Designing a minibinder against a DUF1330 protein from Myxococcota

The target is a DUF1330 domain-containing protein from Myxococcota, and the sequence used here may be a single domain of it.

Target sequence: MRRMTIVRLVGLQVTDESSYAEYRRLMAPLLEREGGSFGVDVRVSEVLRPSGKRINRLFTLEFPDEAALDRFFGDEAYRAIREAHFAPAVVETHILGVLTATP

The binder is a minibinder of 84 residues, starting from this sequence: MSSEKAELFLVKTEAGDFVLYIVFLFNGDDFFLLGTILVPKSKDKEKIAEAFKEMFEEAKEEFPDIEFDEEEIEEVIEEVASEQ

Predicted starting complex, target first:
């Protein structure tokens, strides 16, 4: 009856903005195909807590279930996009939290 | 002793003449958005402190089973309200 939404809170330190923008553009239709979406999605000027963490982008990445998450990240087209555009653009990736929500 | 204190995750973003603070609370692997606080860059430190105090008091009411780190909360409020 109730779906179990998967939510990842992710912080990134992005150093190549144009490459990251291309990653976002190319991955978006693959994300949408799986019913995924961004929730909170902001540029960060400073992390006050915890002090010293290097994050300049913060977002939630939301999926309708774990199977959708697995299909998205396991997709070879996604993996190729990630390797070409995300990997050169991002020097730190922080999976800050993962939760399963039931409304 | 039976509860671990929750941890704050606090970020700052800037938009025009405003600063937006986004505050999460981590309790183990769970996380919650406690709130967002939008203030002008021309700061009134007492109003900033009041906004954070109110947010934390509301959070304690919403999450009565979570042990908040009162020392960290006081440090956060002082830090966001103070200026170099």
């Amino acid at each position: 009856m109730r779906r179990m939404t998967i939510v990842r809170l992710v912080g990134l330190q992005v150093t190549d903005e144009s490459s990251y923008a291309e990653y976002r553009r190319l991955m978006a239709p693959l994300l949408e195909r799986e019913g995924g979406s961004f929730g909170v999605d902001v540029r960060v000027s400073e992390v006050l807590r915890p002090s010293g963490k290097r994050i300049n982008r913060l977002f939630t990445l939301e999926f309708p279930d774990e199977a959708a998450l697995d299909r998205f990240f396991g997709d070879e087209a996604y993996r190729a996009i990630r390797e070409a555009h995300f990997a050169p653009a991002v020097v730190e990736t922080h999976i800050l939290g993962v939760l399963t929500a039931t409304p | 002793m039976s509860s671990e204190k929750a941890e704050l995750f606090l970020v700052k973003t800037e938009a025009g003449d405003f600063v937006l603070y986004i505050v999460f609370l981590f309790n183990g692997d769970d996380f919650f958005l406690l709130g967002t606080i939008l203030v002008p860059k021309s700061k009134d430190k007492e109003k900033i402190a009041e906004a954070f105090k109110e947010m934390f008091e509301e959070a304690k009411e919403e999450f009565p089973d979570i042990e908040f780190d009162e020392e960290e909360i006081e440090e956060v409020i002082e830090e966001v309200a103070s200026e170099q």

The site consists mostly of β-strands. Target residues V42 to R49 offer backbone for strand pairing, along with the charged side chains of E46 and R49. Beside them lies a hydrophobic surface that includes target L9, I55, L58 and L96 to L99. At the start, binder strand 1 pairs with the exposed backbone, strands 2 and 3 cover the hydrophobic surface, and helix 2 meets target R49.

All structures and binding changes here are computational predictions, not laboratory measurements. Each step mutates the incumbent, the best design so far, and is compared with it. Mutations always refer to the binder, and target residues are labelled as such.

1. The mutations are F24L+F26L, both in strand 2. F24 rests against target L9 and L58, and F26 against target L9 and L96. Predicted binding is reduced, and the starting design remains the incumbent. Neither leucine keeps a consistent contact, the binder shifts, and K12 loses its salt bridge to target E46. Leucine probably lacks the reach of the ring at one or both positions.

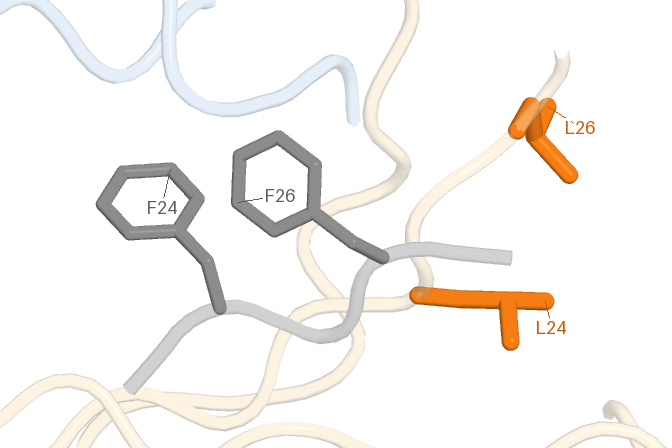
F24L+F26L, with the old binder laid onto the new pose, old side chains in gray and new ones in orange; target residues, blue in close-ups, are too distant to appear here. These views use one predicted model apiece and draw its polar contacts as dashes; the text goes by what most predictions agree on, which may be fewer bonds.

2. In F9Y+E79M, the first mutation adds a hydroxyl to a strand 1 ring set among target P50, I55, L58 and L96. The second replaces a helix 2 glutamate that touches target L48, forms a salt bridge with target R49 and lies near the like charge of target E46. The pair is computed to be strongly unfavorable and is dropped. No reliable bound arrangement emerges. Burying a hydroxyl among nonpolar residues could be costly, as could losing the salt bridge.

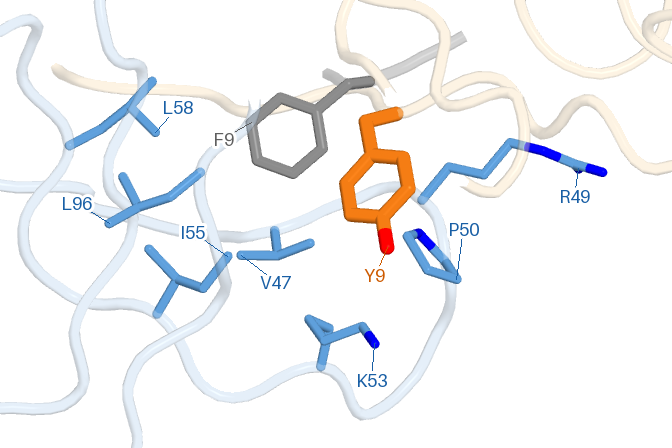
F9Y, shown with target residues including P50, I55, L58 and L96.

3. V11K+F31V alters two hydrophobic contacts. V11 in strand 1 sits against target V44, V47 and L58, while F31 in strand 3 covers target L9 and G97 to V98 and L99. Predicted binding is greatly reduced, so the incumbent stays. The binder cannot be placed with confidence. A charge in a nonpolar patch and the loss of a broad ring are both plausible causes.

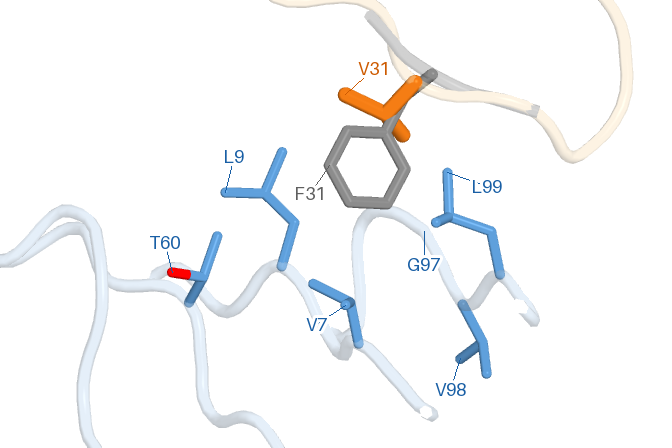
F31V, with the variant laid onto the earlier pose beside target V7, L9, T60 and G97 to L99.

4. The next pair is K12R+D30K. K12 in strand 1 pairs through its backbone with target S45 and E46, touches target L48 and forms a salt bridge with target E46. D30 in strand 3 only grazes target L99. Predicted binding is improved, and this variant becomes the incumbent. R12 keeps the pairing and gains a side-chain hydrogen bond to target S45, although the salt bridge goes. K30 meets target T100, and the backbone of F31 now bonds to target V98 and T100. This second stretch of strand pairing may explain the gain, but neither mutation can be credited alone.

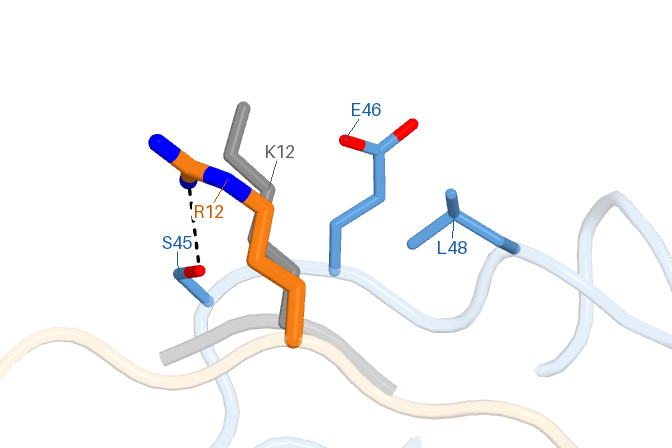
K12R beside target S45, E46 and L48.

5. L10Y+F31M changes two residues involved in strand pairing. L10 bonds to the backbone of target L48 and R49 and leans on that leucine. F31, besides its backbone bonds, contacts target L9, L96, G97 and L99. The mutations are predicted to diminish binding sharply and are not kept. The modelled complex is too uncertain for contacts to be read. Tyrosine may be too bulky at position 10, or flexible methionine may substitute poorly for a flat ring.

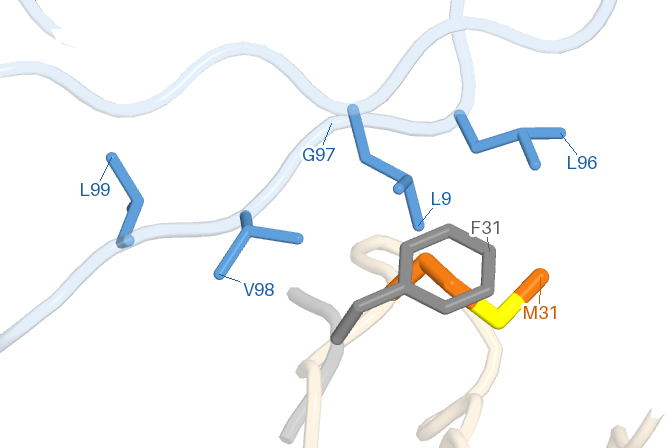
F31M with target L9 and L96 to L99.

6. This step makes R12L+L33I. The R12 side chain bonds to target S45 and lies against target L48, whereas L33 in strand 3 just brushes target L99 and T100. The result is computed to be highly unfavorable, and the incumbent stands. L12 retains its strand pairing but loses the additional bonds to target S45, and I33 makes only faint contact with target V40. F31 also loses its backbone bond to target V98. The loss of a long, basic side chain at position 12 is a likely contributor.

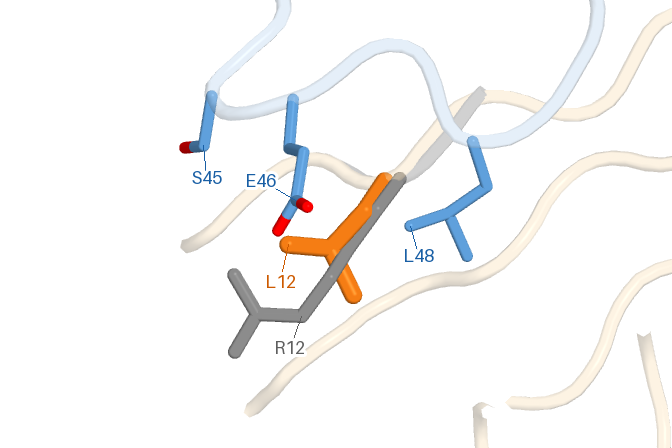
R12L next to target S45, E46 and L48.

7. V11N+F32L replaces the valine that contacts target V44, V47 and L58, and a strand 3 ring lying on target T100, T102 and P103. Predicted binding is much reduced, and both mutations are discarded. There is no dependable model of the complex. Like lysine in step 3, asparagine brings a polar group to a hydrophobic patch, where it would probably shed water without finding new partners. Removing the F32 ring may add to the cost.

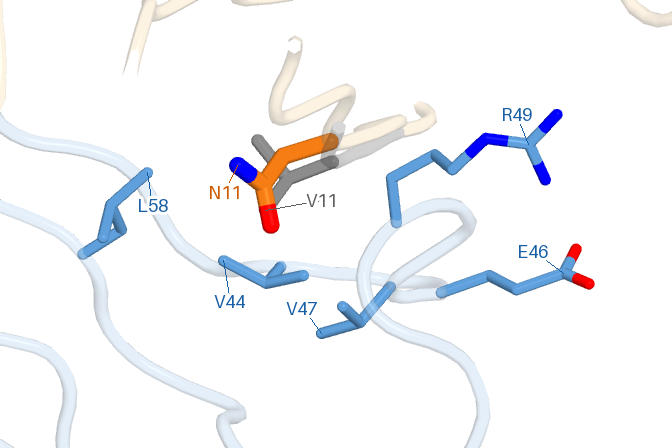
V11N among target V44, E46, V47, R49 and L58.

8. F9T+F32K exchanges two rings for polar residues. F9 currently touches target L9, P50, I55, L58 and L96, and F32 touches target T100, T102 and P103. The change is computed to be unfavorable, leaving the incumbent in place. T9 reaches only target L9 and L58, and K32 finds no lasting partner. R12 gains a salt bridge to target E46, but that apparently fails to offset the lost hydrophobic packing.

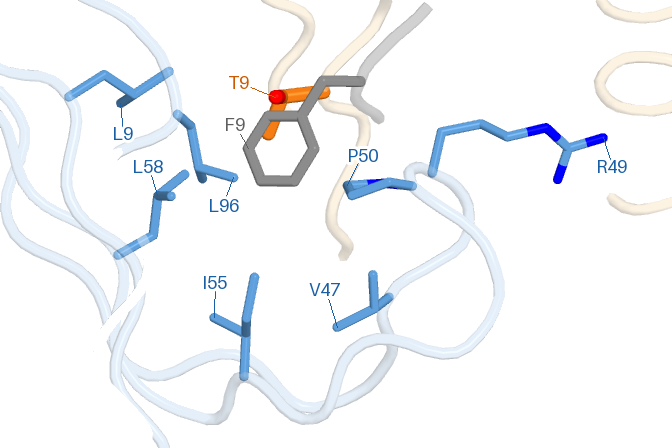
F9T with target residues including L9, P50, I55, L58 and L96.

9. The mutations here are R12Y+F24V. R12 hydrogen-bonds to target S45 within the paired strand, and F24 lies against target L9, L58 and L99. Together they are predicted to diminish binding greatly, so neither is retained. Y12 keeps the pairing and rests on target S45, E46 and L48, but lacks arginine's extra hydrogen bonds. V24 scarcely reaches target L9. Both the polar edge and the hydrophobic surface seem less well served.

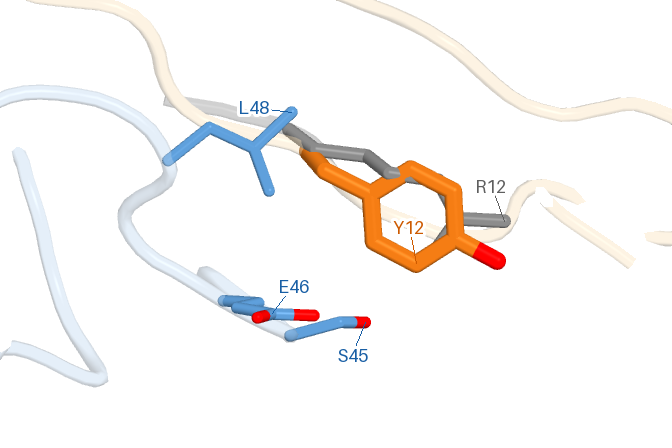
R12Y alongside target S45, E46 and L48.

10. R12H+F32L again alters the arginine next to target S45 and L48, along with the ring on target T100, T102 and P103. Predicted binding is sharply reduced, and the incumbent holds. H12 hydrogen-bonds to target E46 rather than S45 through its side chain, while L32 has no stable contact. As in steps 6 and 9, F31 loses its backbone bond to target V98. Arginine may therefore help seat the whole binder, although each replacement comes with a second mutation.

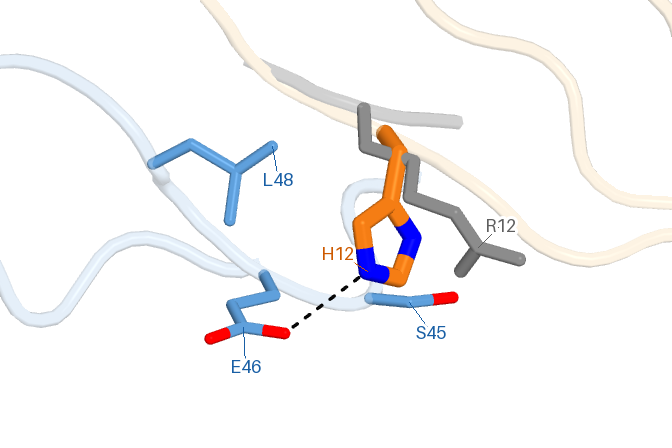
R12H with target S45, E46 and L48.

11. L10V+F26L shortens two side chains. L10 pairs with target L48 and R49 and touches the former, while F26 by now only skims target L96. The pair is predicted to boost binding and gives the new incumbent. V10 preserves the pairing and contacts both residues, and L26 stays peripheral. The backbone bond to target V98 passes from F31 to D29, and F31 gains contact with target T60 and V98. Valine's preference for β-strands may help. Since F26L is tolerated here, F24L becomes the likelier cause of the loss in step 1, though the backgrounds differ.

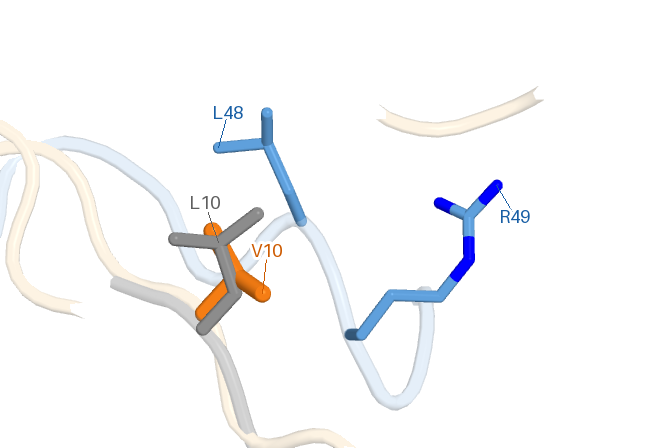
L10V against target L48 and R49.

12. D29G+E79A removes two acids. D29, in a loop, bonds to the backbone of target V98, and E79 forms a salt bridge with target R49. Predicted binding is reduced, so both acids stay. G29 no longer holds onto the target, A79 only brushes target L48, and F9 loses touch with target I55 and L58. Glycine can make the same backbone bond, but its flexibility may loosen the loop. The missing salt bridge could matter as well.

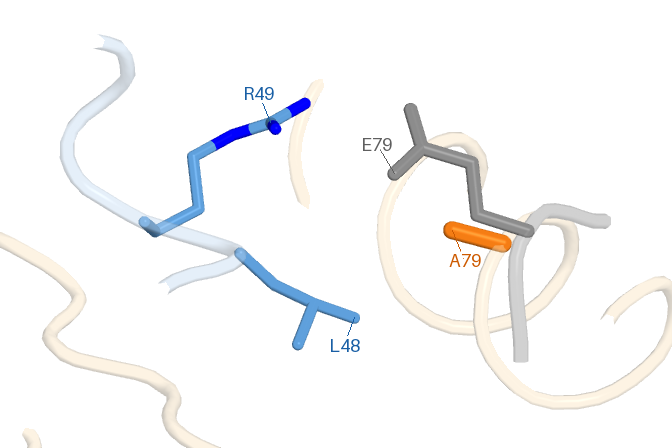
E79A near target L48 and R49.

13. In F31W+E75K, the ring being enlarged contacts target V7, L9, T60 and G97 to L99, and the helix 2 glutamate being replaced forms a salt bridge with target R49. The combination is computed to be unfavorable and is set aside. W31 keeps all those contacts and adds a hydrogen bond to the backbone of target V7, whereas K75 hardly meets target R49. Charge reversal beside that arginine is the more evident explanation, but a cost from the larger ring cannot be excluded.

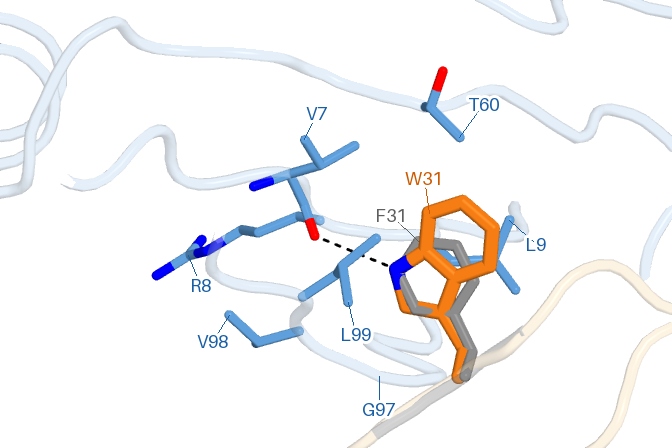
F31W with target V7 to L9, T60 and G97 to L99.

14. This step combines F9L+T13V+F24Y+E83S. F9 touches target V47, P50, I55, L58 and L96. T13 in strand 1 touches target V42 and bonds to the backbone of target R43. F24 lies on target L9 and L58, and E83, in a loop, sits near the like charge of target E46. Predicted binding is improved, and all four pass into the incumbent. Binder L9 keeps only target L58, V13 keeps target V42 without the hydrogen bond, and Y24 preserves the ring's contacts. S83 has no regular partner, and Y21 now reaches target L48. Relief of charge repulsion and a strand-favoring valine may contribute, but the contacts do not clearly explain the gain.

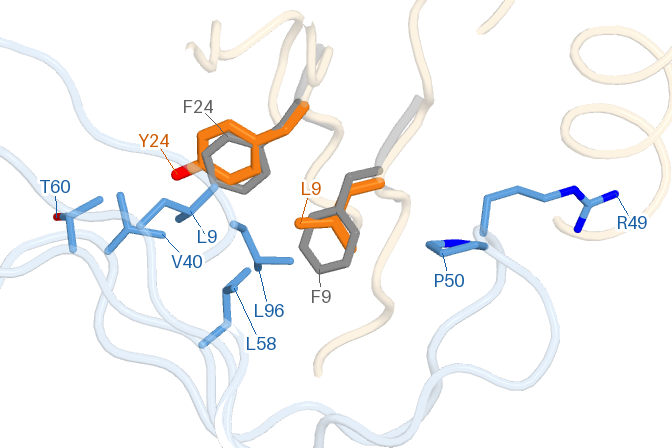
F9L+F24Y with target residues including L9, V40, P50, L58, T60 and L96.

15. V11K+V13Y changes two strand 1 valines, V11 against target V44 and L58, and V13 against target V42. The variant is computed to be very unfavorable and is rejected. Its position on the target is unresolved. Tyrosine may crowd position 13, but the resemblance to steps 3 and 7 suggests that position 11 tolerates polar groups poorly.

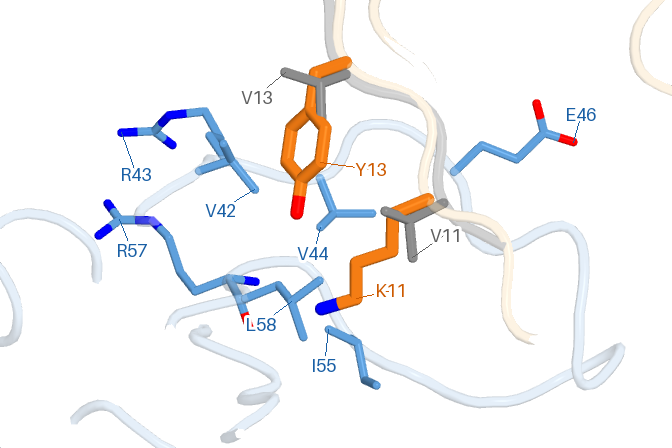
V11K+V13Y, with the variant laid onto the earlier pose near target residues including V42, R43, V44 and L58.

16. L9F+E14D restores the ring at binder position 9, where leucine touches target L58, and shortens a strand 1 glutamate that grazes target S45. Predicted binding is essentially unchanged, and the incumbent is kept. F9 regains target P50, I55 and L96, while D14 rests on target S45 and bonds to it through the backbone. Extra contacts thus need not improve predicted binding, and either hydrophobic residue appears adequate at position 9.

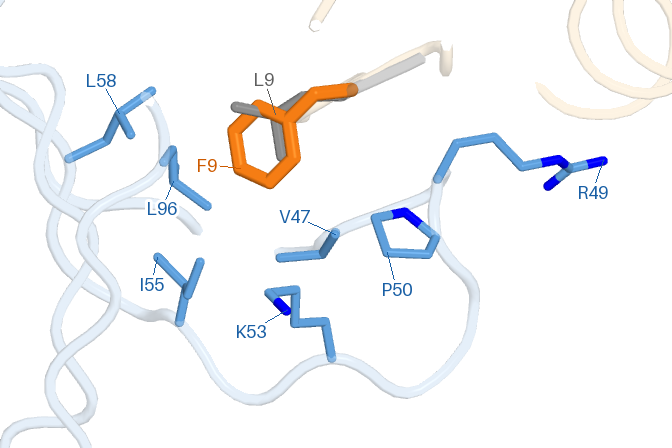
L9F among target residues including P50, I55, L58 and L96.

The best design is the incumbent from step 14, which carries F9L+L10V+K12R+T13V+F24Y+F26L+D30K+E83S. Its predicted binding is greatly improved over the start, and its interface is modelled with confidence.

Final sequence: MSSEKAELLVVRVEAGDFVLYIVYLLNGDKFFLLGTILVPKSKDKEKIAEAFKEMFEEAKEEFPDIEFDEEEIEEVIEEVASSQ

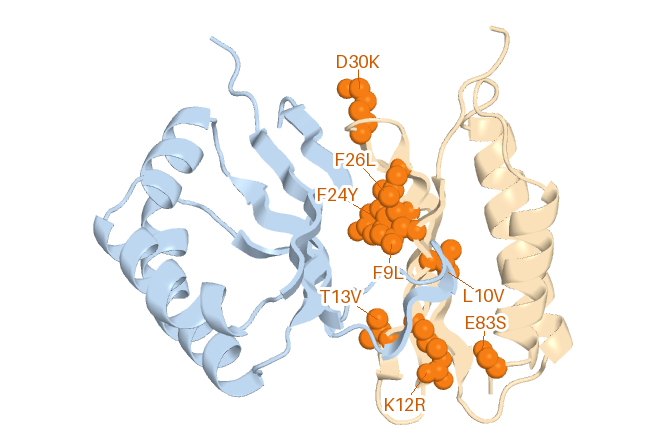
The whole final complex, with the target in pale blue, the binder in pale orange and side chains that differ from the start as orange spheres.

Because mutations are always made in groups, the preferences at single positions are inferences. The predictions favor a binder whose strand 1 pairs with target S45, E46, L48 and R49 through positions 10 and 12. They favor compact hydrophobic residues at 10, 11 and 13, leucine or phenylalanine at 9, and arginine at 12 to reach target S45. Over the hydrophobic surface around target L9, they favor an aromatic ring at 24 and phenylalanine at 31, with nearby backbone bonded to target V98; leucine suffices at 26. Glutamates at 72, 75 and 79 complement target R49. The changes to avoid, on these predictions, are polar residues at 9 and especially 11, smaller side chains at 24 or 31, glycine at 29, and removal or reversal of the negative charges facing target R49.